Side-chain replacements in a minibinder modelled against HxsD

A protein surface that mixes exposed hydrocarbon, loop backbone and charged groups asks a binder to cover nonpolar atoms without leaving polar ones stripped of water and unpaired. The site considered here, on the His-Xaa-Ser system protein HxsD from Desulfovibrionaceae, posed this problem across a helical face and its neighbouring loops. All structures and effects on binding described below were computed, and none was measured.

Target sequence: MDNHQTSPFFTKDDGKKGVIIASKDFFERDCVLTVANNYSDSYWVSVQPSGERDVEITVSTKDGSLIAVESLKNIMNDLIDQQVRLDLVKEFGEVRKVIVSYAFSSVEKRDV

Starting binder sequence: SMKEELKEELKKWEKELKKKGLLTKDIKSIFEEVFYIIDNVDEKYAKKVVDIAVKRIAEKIANN

Backbone model:
């Protein structure tokens, strides 16, 4: 049983590299790039296409230490959190537009 | 478990979409990603993954 067949994250090269497979339909480009940037102080991070629907995020440590699967779990969790945050910003922006429109309508109708 | 309940509800939804002719390749890909991730994250993150998936699928249906 191959790790990358049953998990969206796995190690390879005897633990020297970590790989995360992320769907473009699920994780936006800005989400992936933001998370990758957050880890770039400690890791060499590359993001490459993987087929038509996925991206492959490959990480290795800058200090030569091995990649723990727990570290990949943390990166996956951060991708999920970042995408939720991006989705909330979009939803909040729509609510803000409604609130501003209502406030302008209320001001125009309140003569006093 | 919570994960199993979430997976069962998603499978029901996928079947309903298929019956209605709405299960496009793009939507099927989103279901596959959810199932792929859900087994590899804690229940807290499984709920978040499902929330993302619902939005993506709803968007795809609306834009179909």
């Amino acid at each position: 049983m191959d790790n990358h067949q049953t998990s969206p994250f796995f190690t390879k090269d005897d633990g020297k590299k970590g790989v995360i497979i992320a769907s473009k339909d699920f994780f936006e480009r800005d989400c992936v790039l933001t998370v990758a940037n957050n880890y770039s102080d400690s890791y060499w991070v590359s993001v490459q296409p993987s087929g038509e629907r996925d991206v492959e995020i490959t990480v290795s440590t800058k200090d030569g230490s091995l990649i723990a699967v727990e570290s990949l779990k943390n990166i996956m969790n951060d991708l999920i959190d970042q995408q939720v945050r991006l989705d909330l910003v979009k939803e909040f922006g729509e609510v803000r537009k409604v609130i501003v429109s209502y406030a302008f309508s209320s001001v125009e109708k309140r003569d006093v | 478990s919570m994960k199993e309940e979430l997976k069962e509800e998603l499978k029901k939804w996928e079947k309903e979409l298929k019956k209605k002719g709405l299960l496009t390749k793009d939507i099927k890909s989103i279901f596959e990603e959810v199932f792929y991730i859900i087994d590899n994250v804690d229940e807290k993150y499984a709920k978040k993954v499902v929330d993302i998936a619902v939005k993506r699928i709803a968007e795809k249906i609306a834009n179909n």

The 64-residue minibinder faced the target with its second and third helices. Each variant carried one replacement and was compared with the parent, meaning the best design up to that point.

V49Y, in binder helix 3, was predicted to impair binding. The valine had rested against target F26 and I80, bridging a loop and the helical face, whereas the tyrosine variant could not be placed reliably on the target. A phenol ring was probably too bulky for this nonpolar space, and valine was retained.

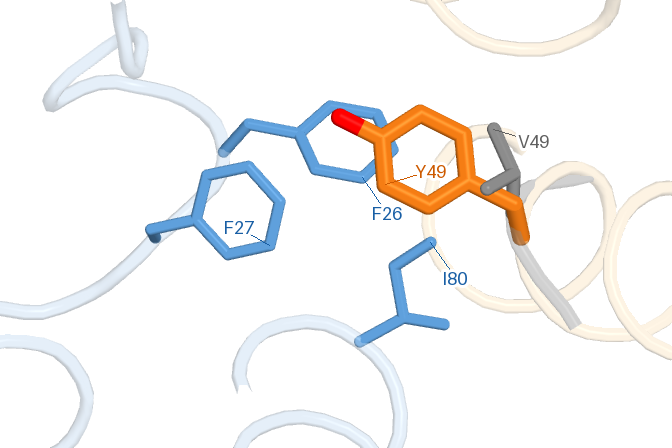
V49Y laid onto the parent's pose near target F26, F27 and I80, with the old side chain in gray, the new one in orange and target residues in blue. Only one of the repeated predictions is pictured each time, with dashes for its possible hydrogen bonds; the text counts only contacts that most of the models share.

With S29D, in helix 2, the modelled interaction became weaker. Serine had lain against target R53, and the variant had no well-defined binding arrangement. Although aspartate can pair with arginine, target D25 was also nearby, and another acid beside binder D26 and E33 may have concentrated too much negative charge.

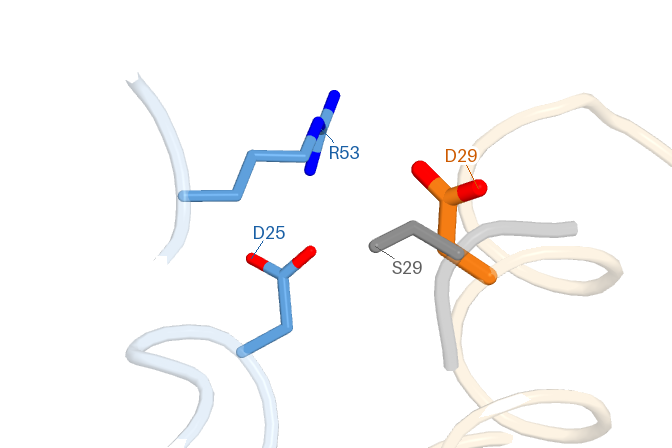
S29D with target D25 and R53.

The replacement D26Y, a turn earlier in the same helix, was also predicted to impair binding. The aspartate had formed a salt bridge with target R53 while sitting near the like charge of target D25. No dependable complex emerged with tyrosine. A neutral ring would remove both attraction and repulsion, so the salt bridge may have been the more important of the two.

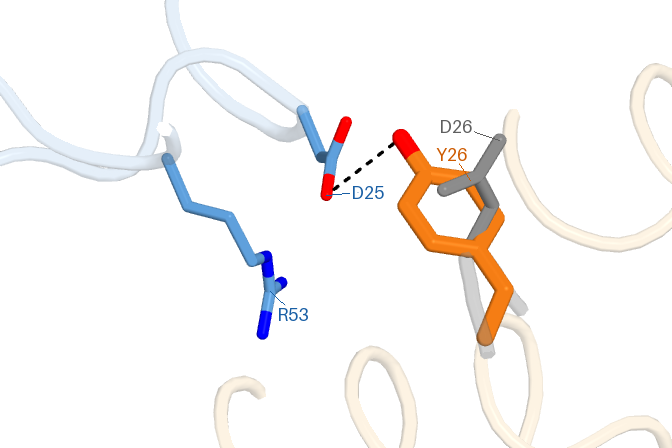
D26Y beside target D25 and R53.

K48L, in helix 3, weakened the modelled interaction. Lysine had served two purposes, laying its hydrocarbon stem against target I80 and V84 and pairing its charged tip with target D81. The variant's position on the target was uncertain, but leucine could have supplied only the nonpolar contact, which suggested that the charge mattered.

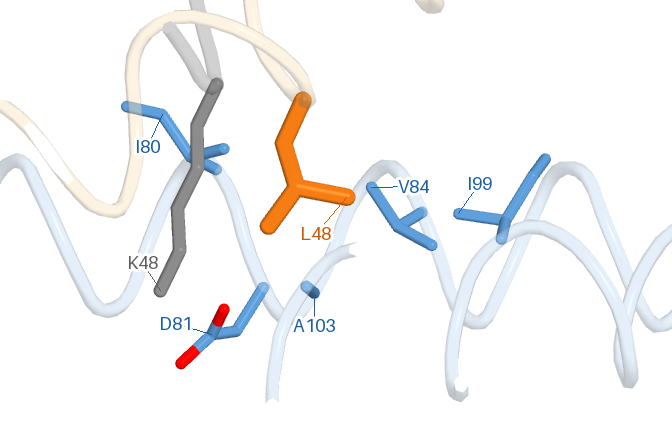
K48L with target I80, D81, V84, I99 and A103.

Predicted binding was impaired by I52S. This helix 3 isoleucine had nestled among target F26, I80, Q83 and V84, and with serine the binder found no convincing placement. A short, polar side chain would be expected to leave this largely hydrophobic patch poorly covered. The starting design remained the parent.

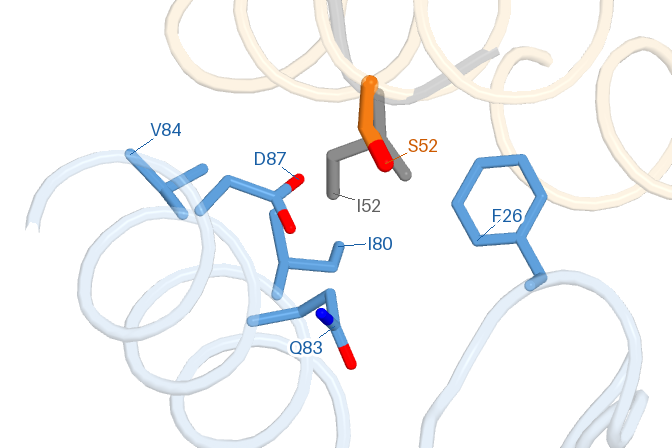
I52S laid onto the parent's pose, among target F26, I80, Q83, V84 and D87.

Y36L, in helix 2, was predicted to improve binding greatly. Tyrosine had lain along target T6, S7 and P8 and formed a hydrogen bond to the backbone of S7. Leucine touched the same loop residues without that bond, so the contacts alone did not explain the gain. The smaller aliphatic side chain may have fitted the loop more comfortably. This variant became the parent.

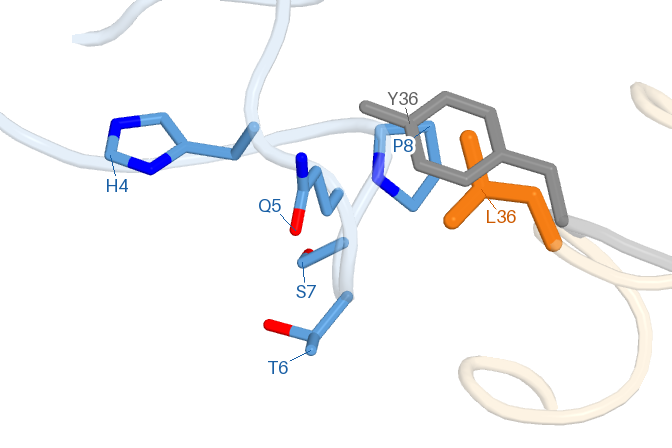
Y36L alongside target H4, Q5, T6, S7 and P8.

The modelled interaction became much weaker with Y45L, in helix 3. This tyrosine had contacted target N77, I80 and D81 and was hydrogen-bonded to D81; the leucine variant yielded no trustworthy complex. Loss of the hydroxyl, the broad ring or both could have been responsible. The same chemical exchange thus had opposite outcomes at binder positions 36 and 45, although each tyrosine had made a hydrogen bond.

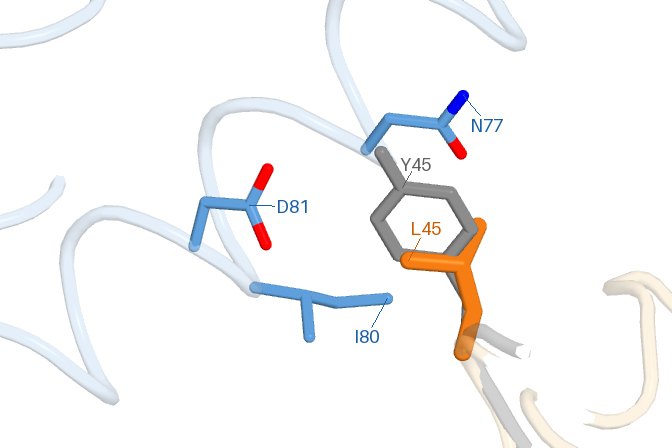
Y45L with target N77, I80 and D81.

L36F was predicted to impair binding. Phenylalanine kept the contacts with target T6, S7 and P8 and also reached Q5. Elsewhere, binder R56 gained a hydrogen bond to the backbone of target D25, but binder N40 lost its bond to the backbone of target T6, and binder K25 approached the like charge of target R53. Since both aromatic residues ranked below leucine, the ring seemed a likelier drawback than the tyrosine hydroxyl alone.

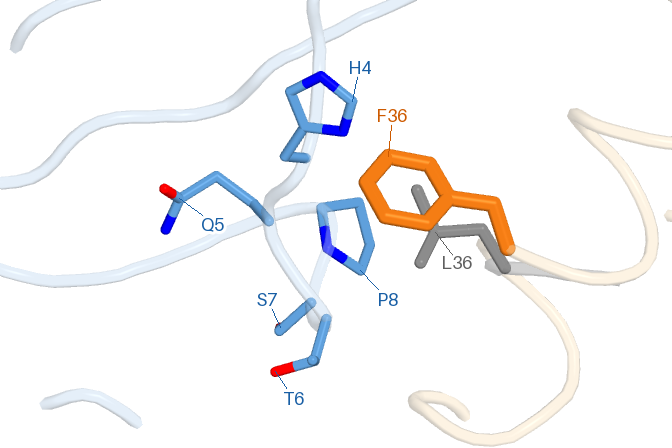
L36F beside the target segment from H4 to P8.

K55R, in helix 3, strengthened the modelled interaction. Like lysine, arginine leaned against target D87 and formed a salt bridge with target E91, so no new contact accounted for the difference. Its broad guanidinium group may have offered better geometry for pairing with a carboxylate. The replacement was carried forward together with Y36L.

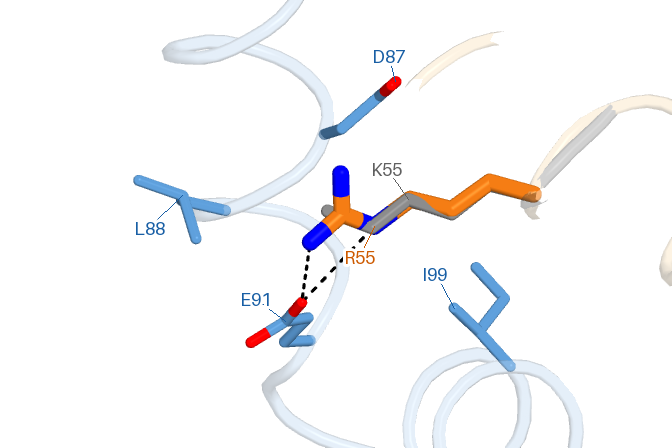
K55R, with the old binder laid onto the new pose, near target D87, L88, E91 and I99.

V34G, in helix 2, was predicted to improve binding. Valine had pressed directly against target F26, which glycine scarcely reached, but binder I30 and A53 now met that ring. Removing the branched side chain may have let F26 settle between the two binder helices, outweighing the usual cost of glycine to helix stability. The parent now carried V34G/Y36L/K55R.

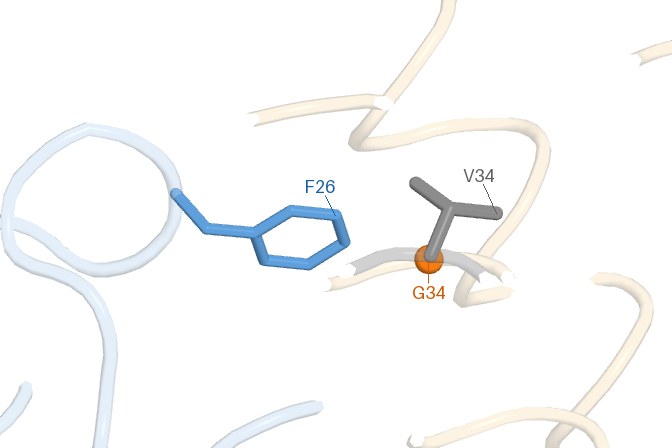
V34G next to target F26.

Shortening a helix 2 acid, E33D, made the modelled interaction weaker. Both residues touched target S23 and F26, but glutamate hydrogen-bonded to the backbone of S23 and aspartate to its side chain. Aspartate also paired with target R53 while approaching the like charges of target D25 and D54, and binder I37 lost contact with target M76. These costs apparently exceeded the gains, which included a salt bridge from binder R56 to target E28 and less repulsion at binder D26.

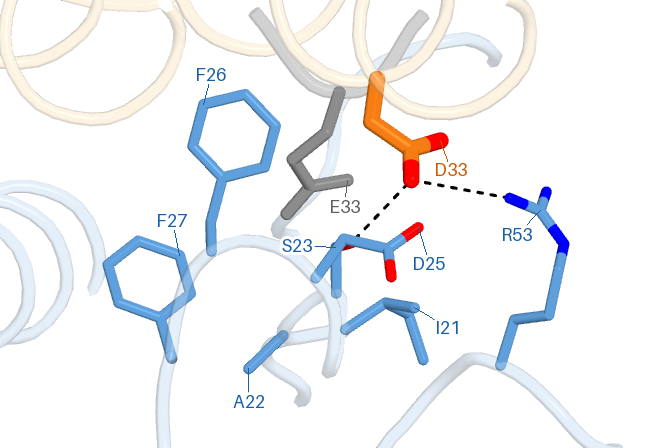
E33D among target S23, D25, F26, F27 and R53.

I52W was predicted to impair binding severely. Where isoleucine had fitted among target F26, I80, Q83 and V84, tryptophan left the binder's placement unresolved, probably because the indole was too large. Together with the serine variant, this pointed to a site that needed a nonpolar side chain of intermediate size.

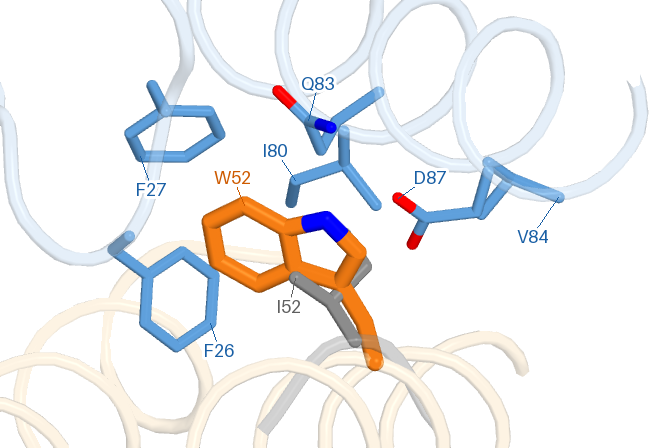
I52W laid onto the parent's pose, with target F26, F27, I80, Q83, V84 and D87.

N40E, at the end of helix 2, left predicted binding essentially unchanged. Glutamate stayed against target P8 and F9 but lacked the asparagine's hydrogen bonds to target S7 and the T6 backbone. Binder L36 also lost part of its loop contact, and binder D26 its salt bridge. New contacts from binder S29 to target S23 and D25, and from binder E33 to target F27, may have compensated. The parent kept asparagine.

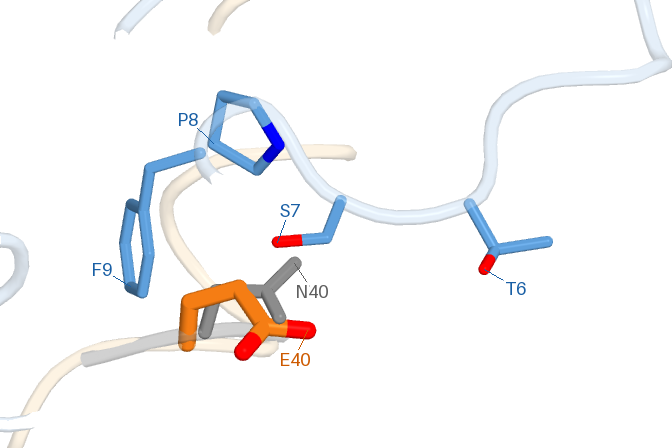
N40E alongside target T6, S7, P8 and F9.

A much weaker modelled interaction followed D42I, in the loop joining helices 2 and 3. The aspartate had formed a salt bridge with target K73, and no reliable bound arrangement was obtained with isoleucine. Besides removing the charge pair, a branched hydrophobic residue may have suited the turn poorly, disturbing the alignment of the two helices.

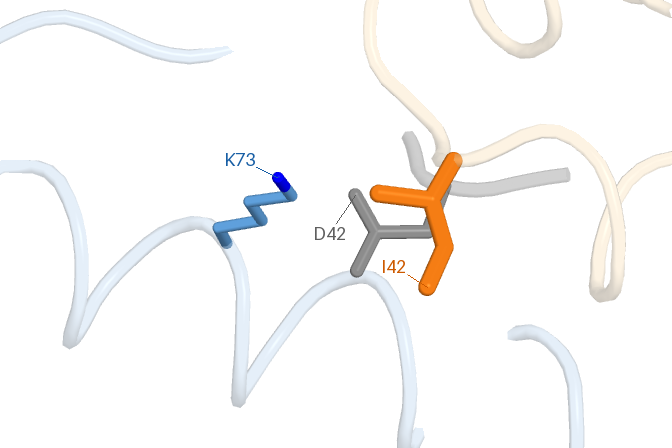
D42I laid onto the parent's pose near target K73.

V49K was predicted to impair binding greatly. The valine's partners, target F26 and I80, were both nonpolar, and the lysine variant could not be positioned with any certainty. Burying an unpaired charge there would be costly. Lysine and tyrosine are both longer and more polar than valine, so either property could have contributed to both results.

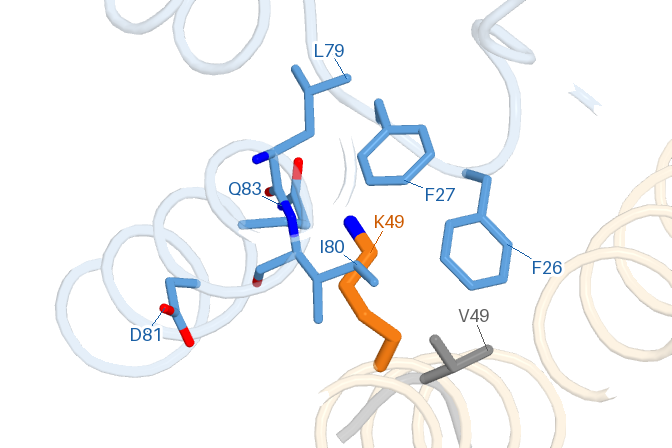
V49K laid onto the parent's pose, among target F26, F27, L79, I80, D81 and Q83.

The modelled interaction was about as strong with E59Q, in helix 3, as without it. Glutamate had paired with target K90 while lying near the like charge of target D87. Glutamine made no persistent contact, and binder R56 gained a salt bridge with target E28. The changes in attraction and repulsion plausibly cancelled, and the replacement was not carried forward.

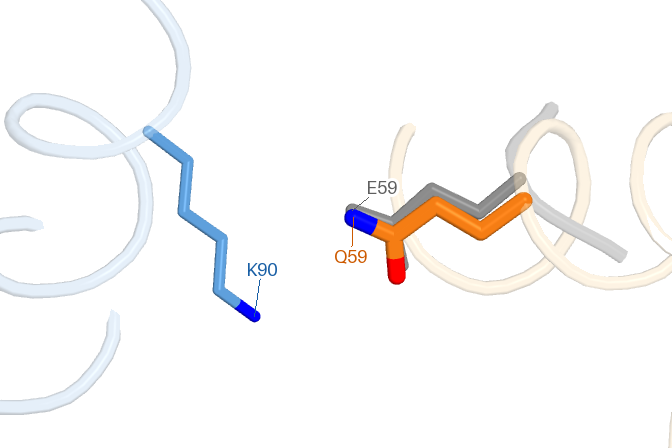
E59Q with target K90.

L36I was predicted to impair binding. In the parent, leucine spanned target Q5, T6, S7 and P8, whereas isoleucine reached only P8. The hydrogen bond from binder N40 to the target T6 backbone and the salt bridge from binder D42 to target K73 also disappeared. As the two residues are isomers, shape was the likely cause, with branching near the backbone giving poorer coverage of the loop.

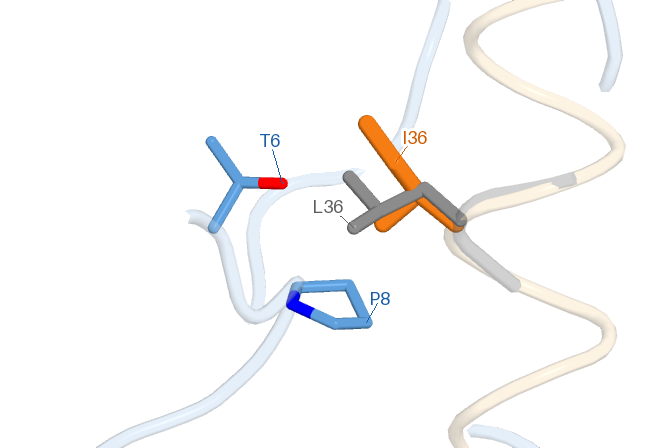
L36I, with the old binder laid onto the new pose, beside target T6 and P8.

K60N, near the end of helix 3, weakened the modelled interaction. Lysine had only grazed target D25, and asparagine had no lasting contact, so direct contacts offered little explanation. Binder E33 came near the like charge of target D54, while binder R56 paired with target E28. Loss of long-range attraction to the target's acids, or asparagine's lower preference for helices, may have contributed.

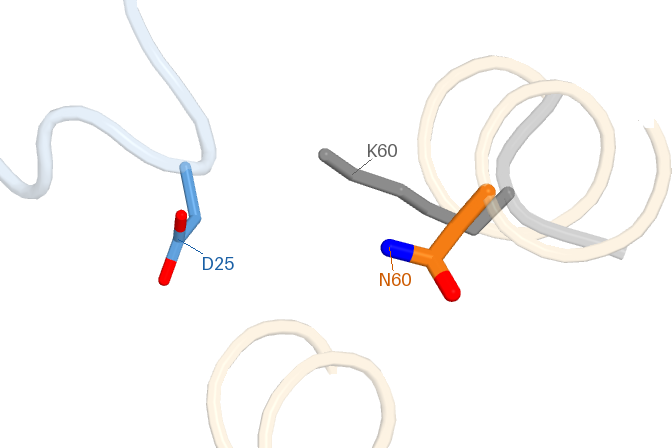
K60N near target D25.

The best design overall was V34G/Y36L/K55R, which was predicted to bind far more strongly than the starting design and had a confidently modelled interface.

Final binder sequence: SMKEELKEELKKWEKELKKKGLLTKDIKSIFEEGFLIIDNVDEKYAKKVVDIAVRRIAEKIANN

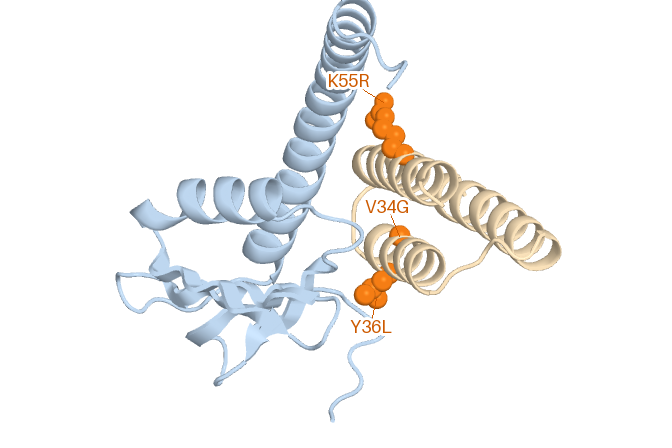
The whole final complex, with the target in pale blue, the binder in pale orange and the side chains that differ from the start as orange spheres.

Taken together, the predictions favored a closely fitted nonpolar centre around target F26 and I80. Binder V49 and I52 touched both residues, with I30, I37 and A53 adding contact to F26. Compact aliphatic side chains were preferred at binder positions 49 and 52, and glycine ranked above valine at 34. Against the target's N-terminal loop, binder position 36 did best with leucine, ahead of isoleucine and both aromatic residues tested.

Around this centre, the predictions favored polar groups of matching charge and reach: binder Y45 and K48 facing target D81, binder D42 facing target K73, binder D26 facing target R53, arginine at binder 55 facing target E91, and glutamate at binder 33 reaching the target S23 backbone. Binder positions 40 and 59 each tolerated the one polar replacement tested. The changes to avoid in the binder, by these predictions, were bulky or polar residues at 49 and 52, hydrophobic replacements that removed the polar partners at 26, 42, 45 and 48, aspartate at 29 or 33, and asparagine in place of lysine at 60.